Substitutions in a nanobody modelled against arylamine N-acetyltransferase

The target was a bacterial arylamine N-acetyltransferase: MNNIQRQQYFKRLELSEVDKTYAGLKALQEQHMKKIPFENLDVVVGRDILLSPEYLFNKIVERKRGGYCFELNLLYASLLSSLGFKPKPVMGRVWLRNPKQMPPRNHLAHLLTLEEKTYLTDVGFGALAPRVPLDINSSQEIEDGDGIVRIINTAPNQYMVQRKVASQWENQYSFEDIEISHDDIQIANFFMSKSESSHFYQHRFIGIFTEDGRMGLFDNKLTKRIGINTVESSDVSTPEKWLSTLKNTFNMELDFSDNELSILFSINRG

The starting nanobody, numbered sequentially along its chain, was: QVQLQESGGGLVQPGGSLRLSCAASGTDDLSYNVGWYRQAPGKERELVASIEILFGTLYAESVEGRFTISRDNVKNTLYLQMNSLKPEDTAMYYCRDESTKSWGQGTQVTVSS

In silico complex, binder last:
Amino acid sequence: MNNIQRQQYFKRLELSEVDKTYAGLKALQEQHMKKIPFENLDVVVGRDILLSPEYLFNKIVERKRGGYCFELNLLYASLLSSLGFKPKPVMGRVWLRNPKQMPPRNHLAHLLTLEEKTYLTDVGFGALAPRVPLDINSSQEIEDGDGIVRIINTAPNQYMVQRKVASQWENQYSFEDIEISHDDIQIANFFMSKSESSHFYQHRFIGIFTEDGRMGLFDNKLTKRIGINTVESSDVSTPEKWLSTLKNTFNMELDFSDNELSILFSINRG
Amino acid sequence: QVQLQESGGGLVQPGGSLRLSCAASGTDDLSYNVGWYRQAPGKERELVASIEILFGTLYAESVEGRFTISRDNVKNTLYLQMNSLKPEDTAMYYCRDESTKSWGQGTQVTVSS
């Protein structure tokens, strides 16, 4: 990522250049989550999800799109590397649905070492990702604005991100601090974007963090989370209102053909 | 298609508790995005609690701290535990699967002394 591209990225983030410190990392993560939405719309319309740095920069920064976990976290890692951070990719498993069996490795995040501490940094989980980088070797309870979050060590090199819900710890996602390859990421990306057993192309998902909560659009249902647990929802039932909501609420532009728009509003891919 | 059936409603005194159930059939599992809604006479249907992929577990402000939504994926059932019930909680309660857009028929909750 060259100097011009980095300046364009900071403009997309509405953020001044940061120092190579925890405070700088925290500012990057928080602003990334507030300015760039999680969204699956390219998956829904049947586009290939390409993970090259050049393609991701064009999609997310230049065309003002969002993306899902692989897209967001790989582009974010490219920015981090250009600033002199040394991100290490880790793959994770999503536990949000209390799955009946071990879920696949279909999430991507990064570890960073700063001042002898190793932090988890993640801008692409799509759900209640931690708003701040978390020290993986501390089980400290952290208030992140969306509630109380922690990381626990469950076995050697194995970790679980948890949130406190109704005085109970609920699993969000696990990850392993092991070497992974680019091909491991590509296999997971293919599964999430193309497999019929993946639920990712059956529904439209768009989410963005706000200063005091979150906004989400699931198909036609617009949901606003205010504070920790307060919810408001409304129906965005016409295509015109749905498209304008992406621009006005989710900080997105769209570039779909008429055929792709027809697919978006049919919802069923089969 | 998922078919939804609520149960567990009834008459309860203020400060009492009820547990609502929503049994799902017709498909293998409830979707990830599910919720409880309620409608009092003369009012619009409002969201009470939900479990959503983007937000986790959410509650309307009026029920936060008193109600708990949960699900059992083995039984394919959604629950609403309602504690510290107030007269203003009196309503018909409905479950919804947001993916299939299915509604149950509802179960009446009446909080009266």

All structures and all judgments of binding were computed predictions, not measurements.

The first trial made the nanobody substitutions I53P+F55Y in CDR2. I53 had rested on target F205, and F55 on the target strand residues R214, M215, G216, T223 and R225. The pair was computed to be strongly unfavorable. No reliable complex emerged, so there were no new contacts to explain the result.

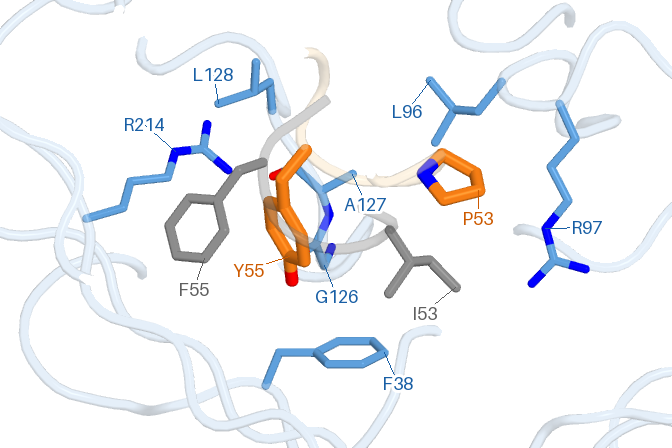
I53P+F55Y laid onto the parent pose near target L96, R97 and R214, with old side chains gray, new ones orange and target residues blue. Only one of the repeated predictions is pictured each time, with dashes for its possible hydrogen bonds; the text counts only contacts that most of the models share.

F55N+K101Y changed the same phenylalanine along with CDR3 residue K101, which had formed a salt bridge with target D219. This too was computed to be highly unfavorable. N55 kept only target R225, Y101 grazed D219, and the nanobody shifted, its E52 trading target K221 for R225. A small polar amide probably could not cover the surface that the ring had occupied.

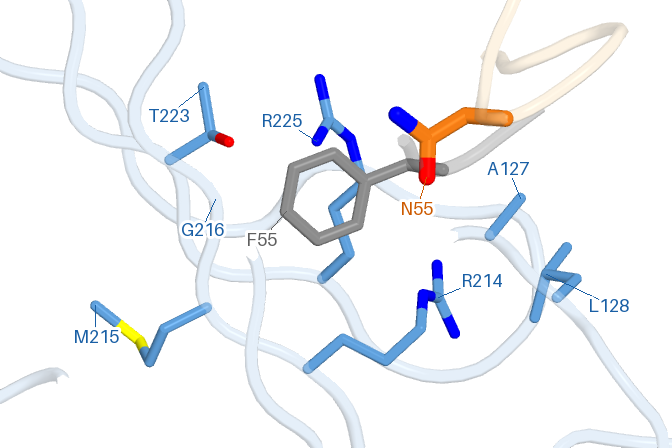
F55N beside target R214, M215, G216, T223 and R225.

In D29S+I53V, the residues replaced were a CDR1 aspartate paired with target K100 and the isoleucine on target F205. The computed effect was very unfavorable, and the nanobody could not be placed with confidence. The lost charge, the lost methyl group or both might have been responsible.

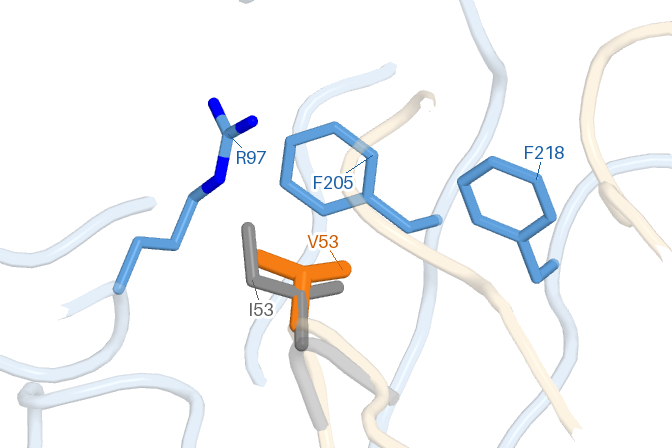
I53V near target R97, F205 and F218.

F55Y+Y59L added a hydroxyl to the ring lying on the target strands and replaced Y59, whose backbone had hydrogen-bonded to that of target V231. It was computed to be strongly unfavorable and gave no dependable pose. Leucine can make the same backbone bond, so any harm at position 59 was presumably indirect.

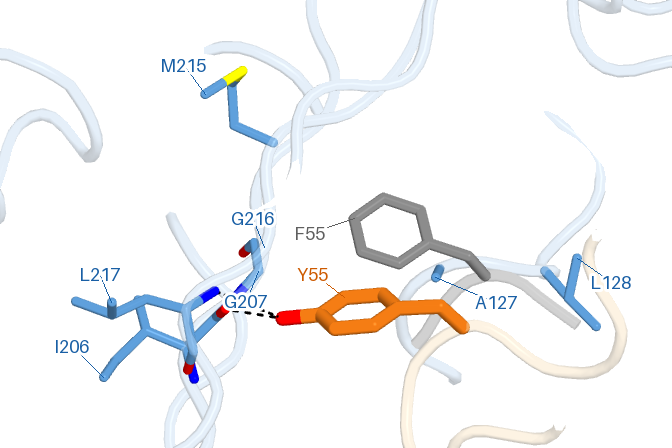
F55Y among target A127, L128, M215 and G216.

Y32R+L58F altered a CDR1 tyrosine that lay against target R97 and a CDR2 leucine that touched target R225 and V231. The calculation rated it highly unfavorable. No trustworthy arrangement was found, and repulsion between the new arginine and target R97 remained only a possible cause.

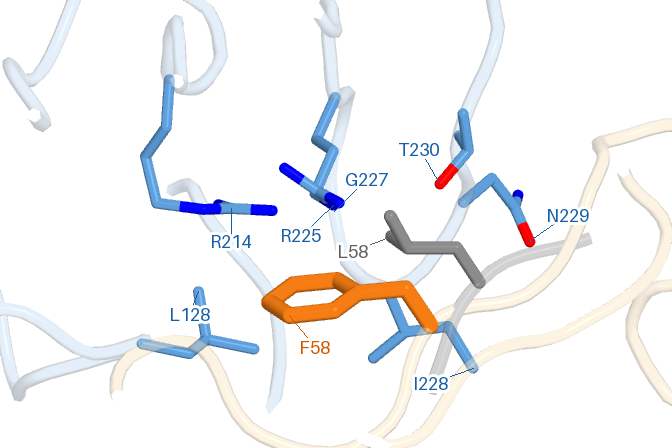
L58F near target R225, I228, N229 and T230.

The next trial, E52P+F55V, replaced the CDR2 glutamate that paired with target K221 and the ring over target G216. It was computed to be unfavorable by a wide margin, with no credible complex to inspect. Proline removes the charge and restricts the backbone, while valine has little reach, and either might have disrupted the loop's fit.

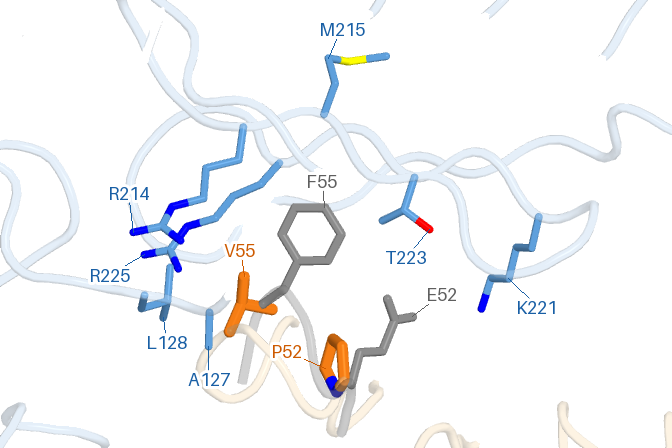
E52P+F55V laid onto the parent pose near target R214, K221, T223 and R225.

I53M+F55Y revisited the residues on target F205 and the neighboring strands. Again the computed outcome was strongly unfavorable and the pose uncertain. All three variants carrying Y55 had now fared this way, suggesting that its hydroxyl was poorly accommodated, although each had also carried a second substitution.

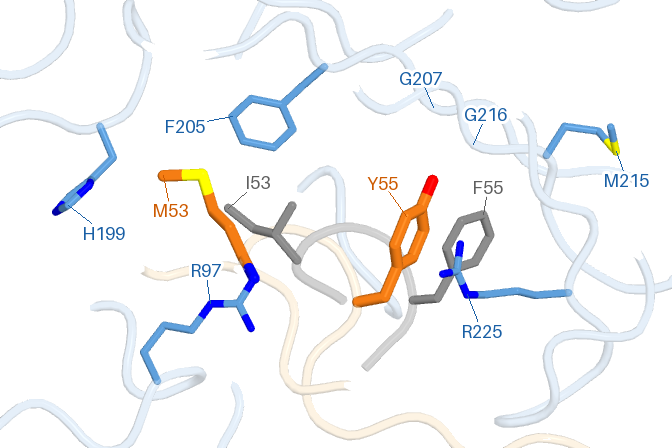
I53M+F55Y with target R97, F205, M215, G216 and R225.

Y32D+L58F put an acid in place of the tyrosine on target R97 and enlarged the leucine on target R225 and V231. This combination was computed to be unfavorable. D32 only brushed target R97 and H199, while F58 lay on R225 and I228. In the shifted pose, nanobody E52 left target K221 for R225, and F55 lost target R214 and M215. Placing an opposite charge near R97 was evidently not enough to create a salt bridge.

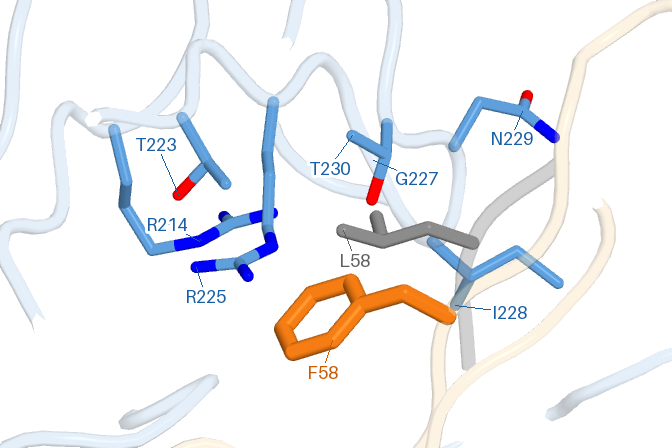
L58F beside target T223, R225 and I228.

F55M+E98D, still made on the starting sequence, exchanged the ring on the target strands for a flexible thioether and shortened the CDR3 glutamate that touched target F218 and paired with K221. The result was computed to be favorable, and the variant became the parent sequence. M55 retained all the ring's partners, added target K224 and made a backbone hydrogen bond with R225. D98 kept the salt bridge to K221. Nanobody Y32 gained target H203 and F205, although K101 lost its bridge to target D219. Methionine may have followed the strand surface more closely while remaining nonpolar, but its contribution was not separated from that of D98.

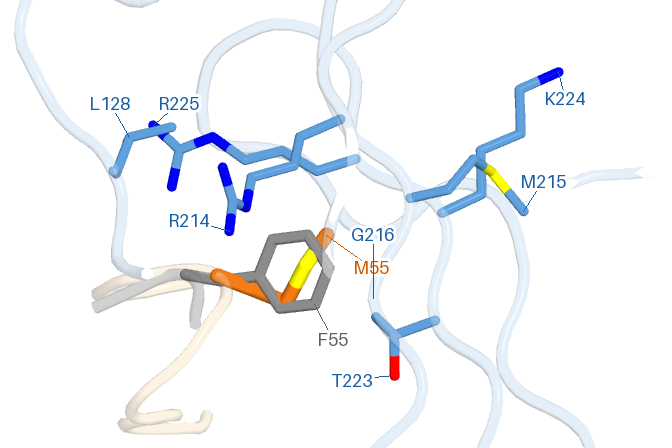
F55M with target R214, M215, G216, T223, K224 and R225.

E52D+L54I made two conservative changes in CDR2. In the new parent sequence, E52 bonded to target K221 and T223, while L54 touched target F205, I206 and G216 and made a backbone hydrogen bond with R214. The pair was computed to be unfavorable. I54 kept that bond and lay on target F38 and F205, but D52 had no lasting contact, and nanobody Y32 lost several partners. Aspartate was probably too short to reach K221 from position 52, although it had sufficed at 98.

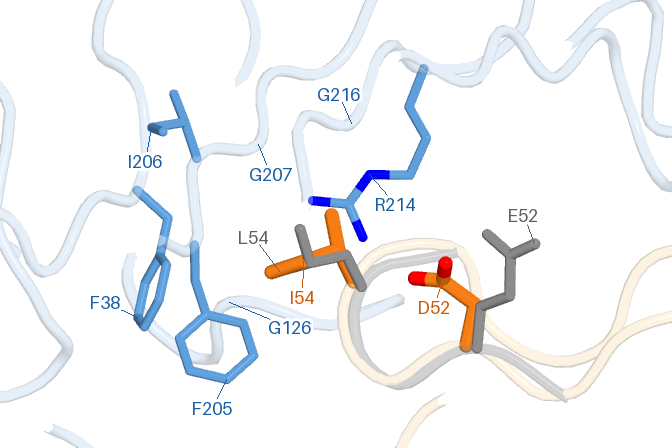
E52D+L54I near target F38, F205, I206 and R214.

Y32F+L58D removed the hydroxyl from the ring touching target R97, H203, F205 and F218, and replaced the leucine on target R225 with an acid. A strongly unfavorable outcome was computed. F32 stayed on target R97 and F205 and reached H199, but gave up H203 and F218. D58 hydrogen-bonded to target T230 instead of pairing with R225. Those bonds may not have repaid the lost nonpolar packing, though the missing hydroxyl could also have mattered.

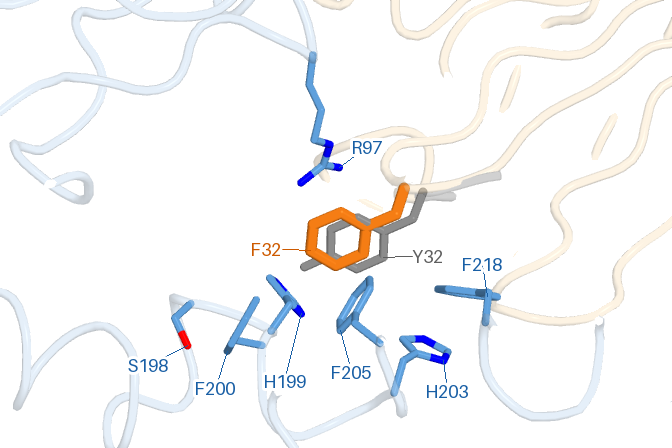
Y32F among target R97, H199, H203, F205 and F218.

I51Y+S99E changed a CDR2 residue with no persistent target contact and a CDR3 serine that only skimmed target H203, F218 and G270. It was computed to be favorable, and both substitutions entered the parent sequence. E99 formed a salt bridge with target R97, made a backbone hydrogen bond with H203 and rested on F218, while nanobody Y32 released H203 and F205. The new charge pair was the likeliest explanation. Y51 also made no lasting contact, but an effect on loop shape could not be excluded.

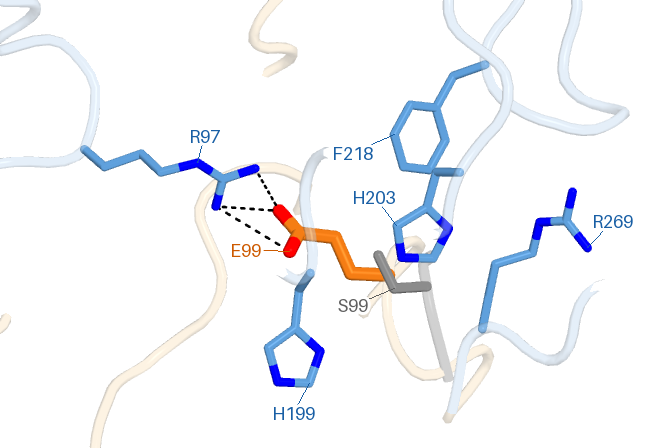
S99E near target R97, H203 and F218.

L54W+D98M enlarged the leucine on target F205 and replaced the aspartate that touched target F218 and paired with K221. The computed effect was unfavorable. W54 spread across target F38, G126, G207, I208, F209 and R214, but M98 made only glancing contacts, and nanobody E52 lost its hydrogen bond to target T223. The broader packing apparently did not offset the lost salt bridge, or the bulky indole itself displaced its neighbors.

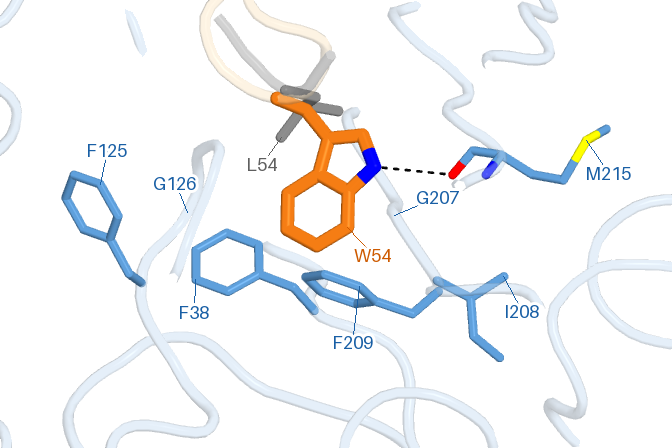
L54W among target F38, G126, G207, I208 and F209.

N33Y+E52M replaced a CDR1 asparagine on target F218 and the glutamate that held target K221 and T223. This trial was computed to be highly unfavorable. Y33 lay against target R97, and M52 scarcely reached either former partner. Methionine has roughly the length of glutamate without its charge, which suggested that position 52 needed the carboxylate as well as the reach, although Y33 may have added to the cost.

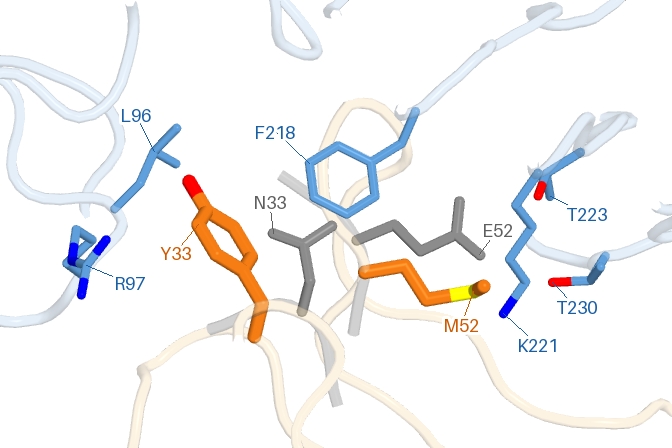
N33Y+E52M with target R97, F218, K221 and T223.

L54R+T57I changed the leucine that touched target F205 and made a backbone bond with R214, together with a CDR2 threonine on target V165. The pair was computed to be favorable and was carried forward. R54 lay along target G126, A127 and F205 without forming a salt bridge, and I57 remained on V165. Nanobody K101 gained packing on target D219, whereas N33 and E99 left target F218 and I53 left F205. Arginine may have served mainly as a long, adaptable packing group, and isoleucine may have suited the nonpolar valine better, but neither was tested alone.

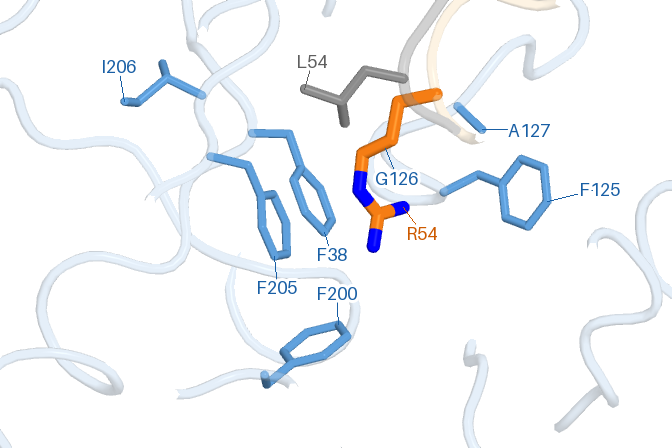
L54R beside target G126, A127, F200 and F205.

The best design overall carried I51Y+L54R+F55M+T57I+E98D+S99E. It had a confidently predicted interface and was computed to be far more favorable than the start.

Its sequence was: QVQLQESGGGLVQPGGSLRLSCAASGTDDLSYNVGWYRQAPGKERELVASYEIRMGILYAESVEGRFTISRDNVKNTLYLQMNSLKPEDTAMYYCRDDETKSWGQGTQVTVSS

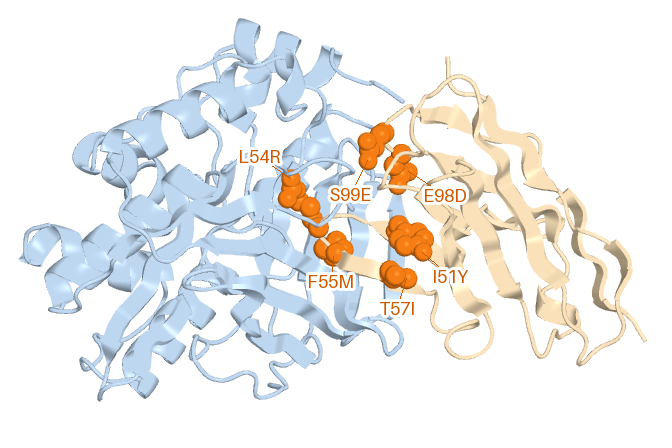
The whole final complex, with the target pale blue, the nanobody pale orange and the side chains that differ from the start as orange spheres.

Taken together, the predictions favored a binder whose CDR2 covered the target strands while acidic side chains met the surrounding basic residues. Nanobody E52 and D98 paired with target K221, which also hydrogen-bonded to framework Y37. Nanobody E99 paired with target R97, D29 with target K100 and, with the charges reversed, K101 with target D219. For packing, the preferred set was a flexible nonpolar methionine at 55, a long arginine at 54, isoleucines at 53 and 57, leucine at 58 and tyrosine at 32, with the backbone of Y59 bonded to target N229 and V231.

The predictions disfavored variants that shortened or neutralized E52, removed the acid at 98, put tyrosine, asparagine or valine at 55, put isoleucine or tryptophan at 54, or replaced Y32, I53 or L58. Because substitutions always came in pairs, these positional preferences remained inferences. The most consistent was to keep both acids within reach of target K221, since no variant that gave up either salt bridge was computed to be favorable, whatever contacts it gained elsewhere.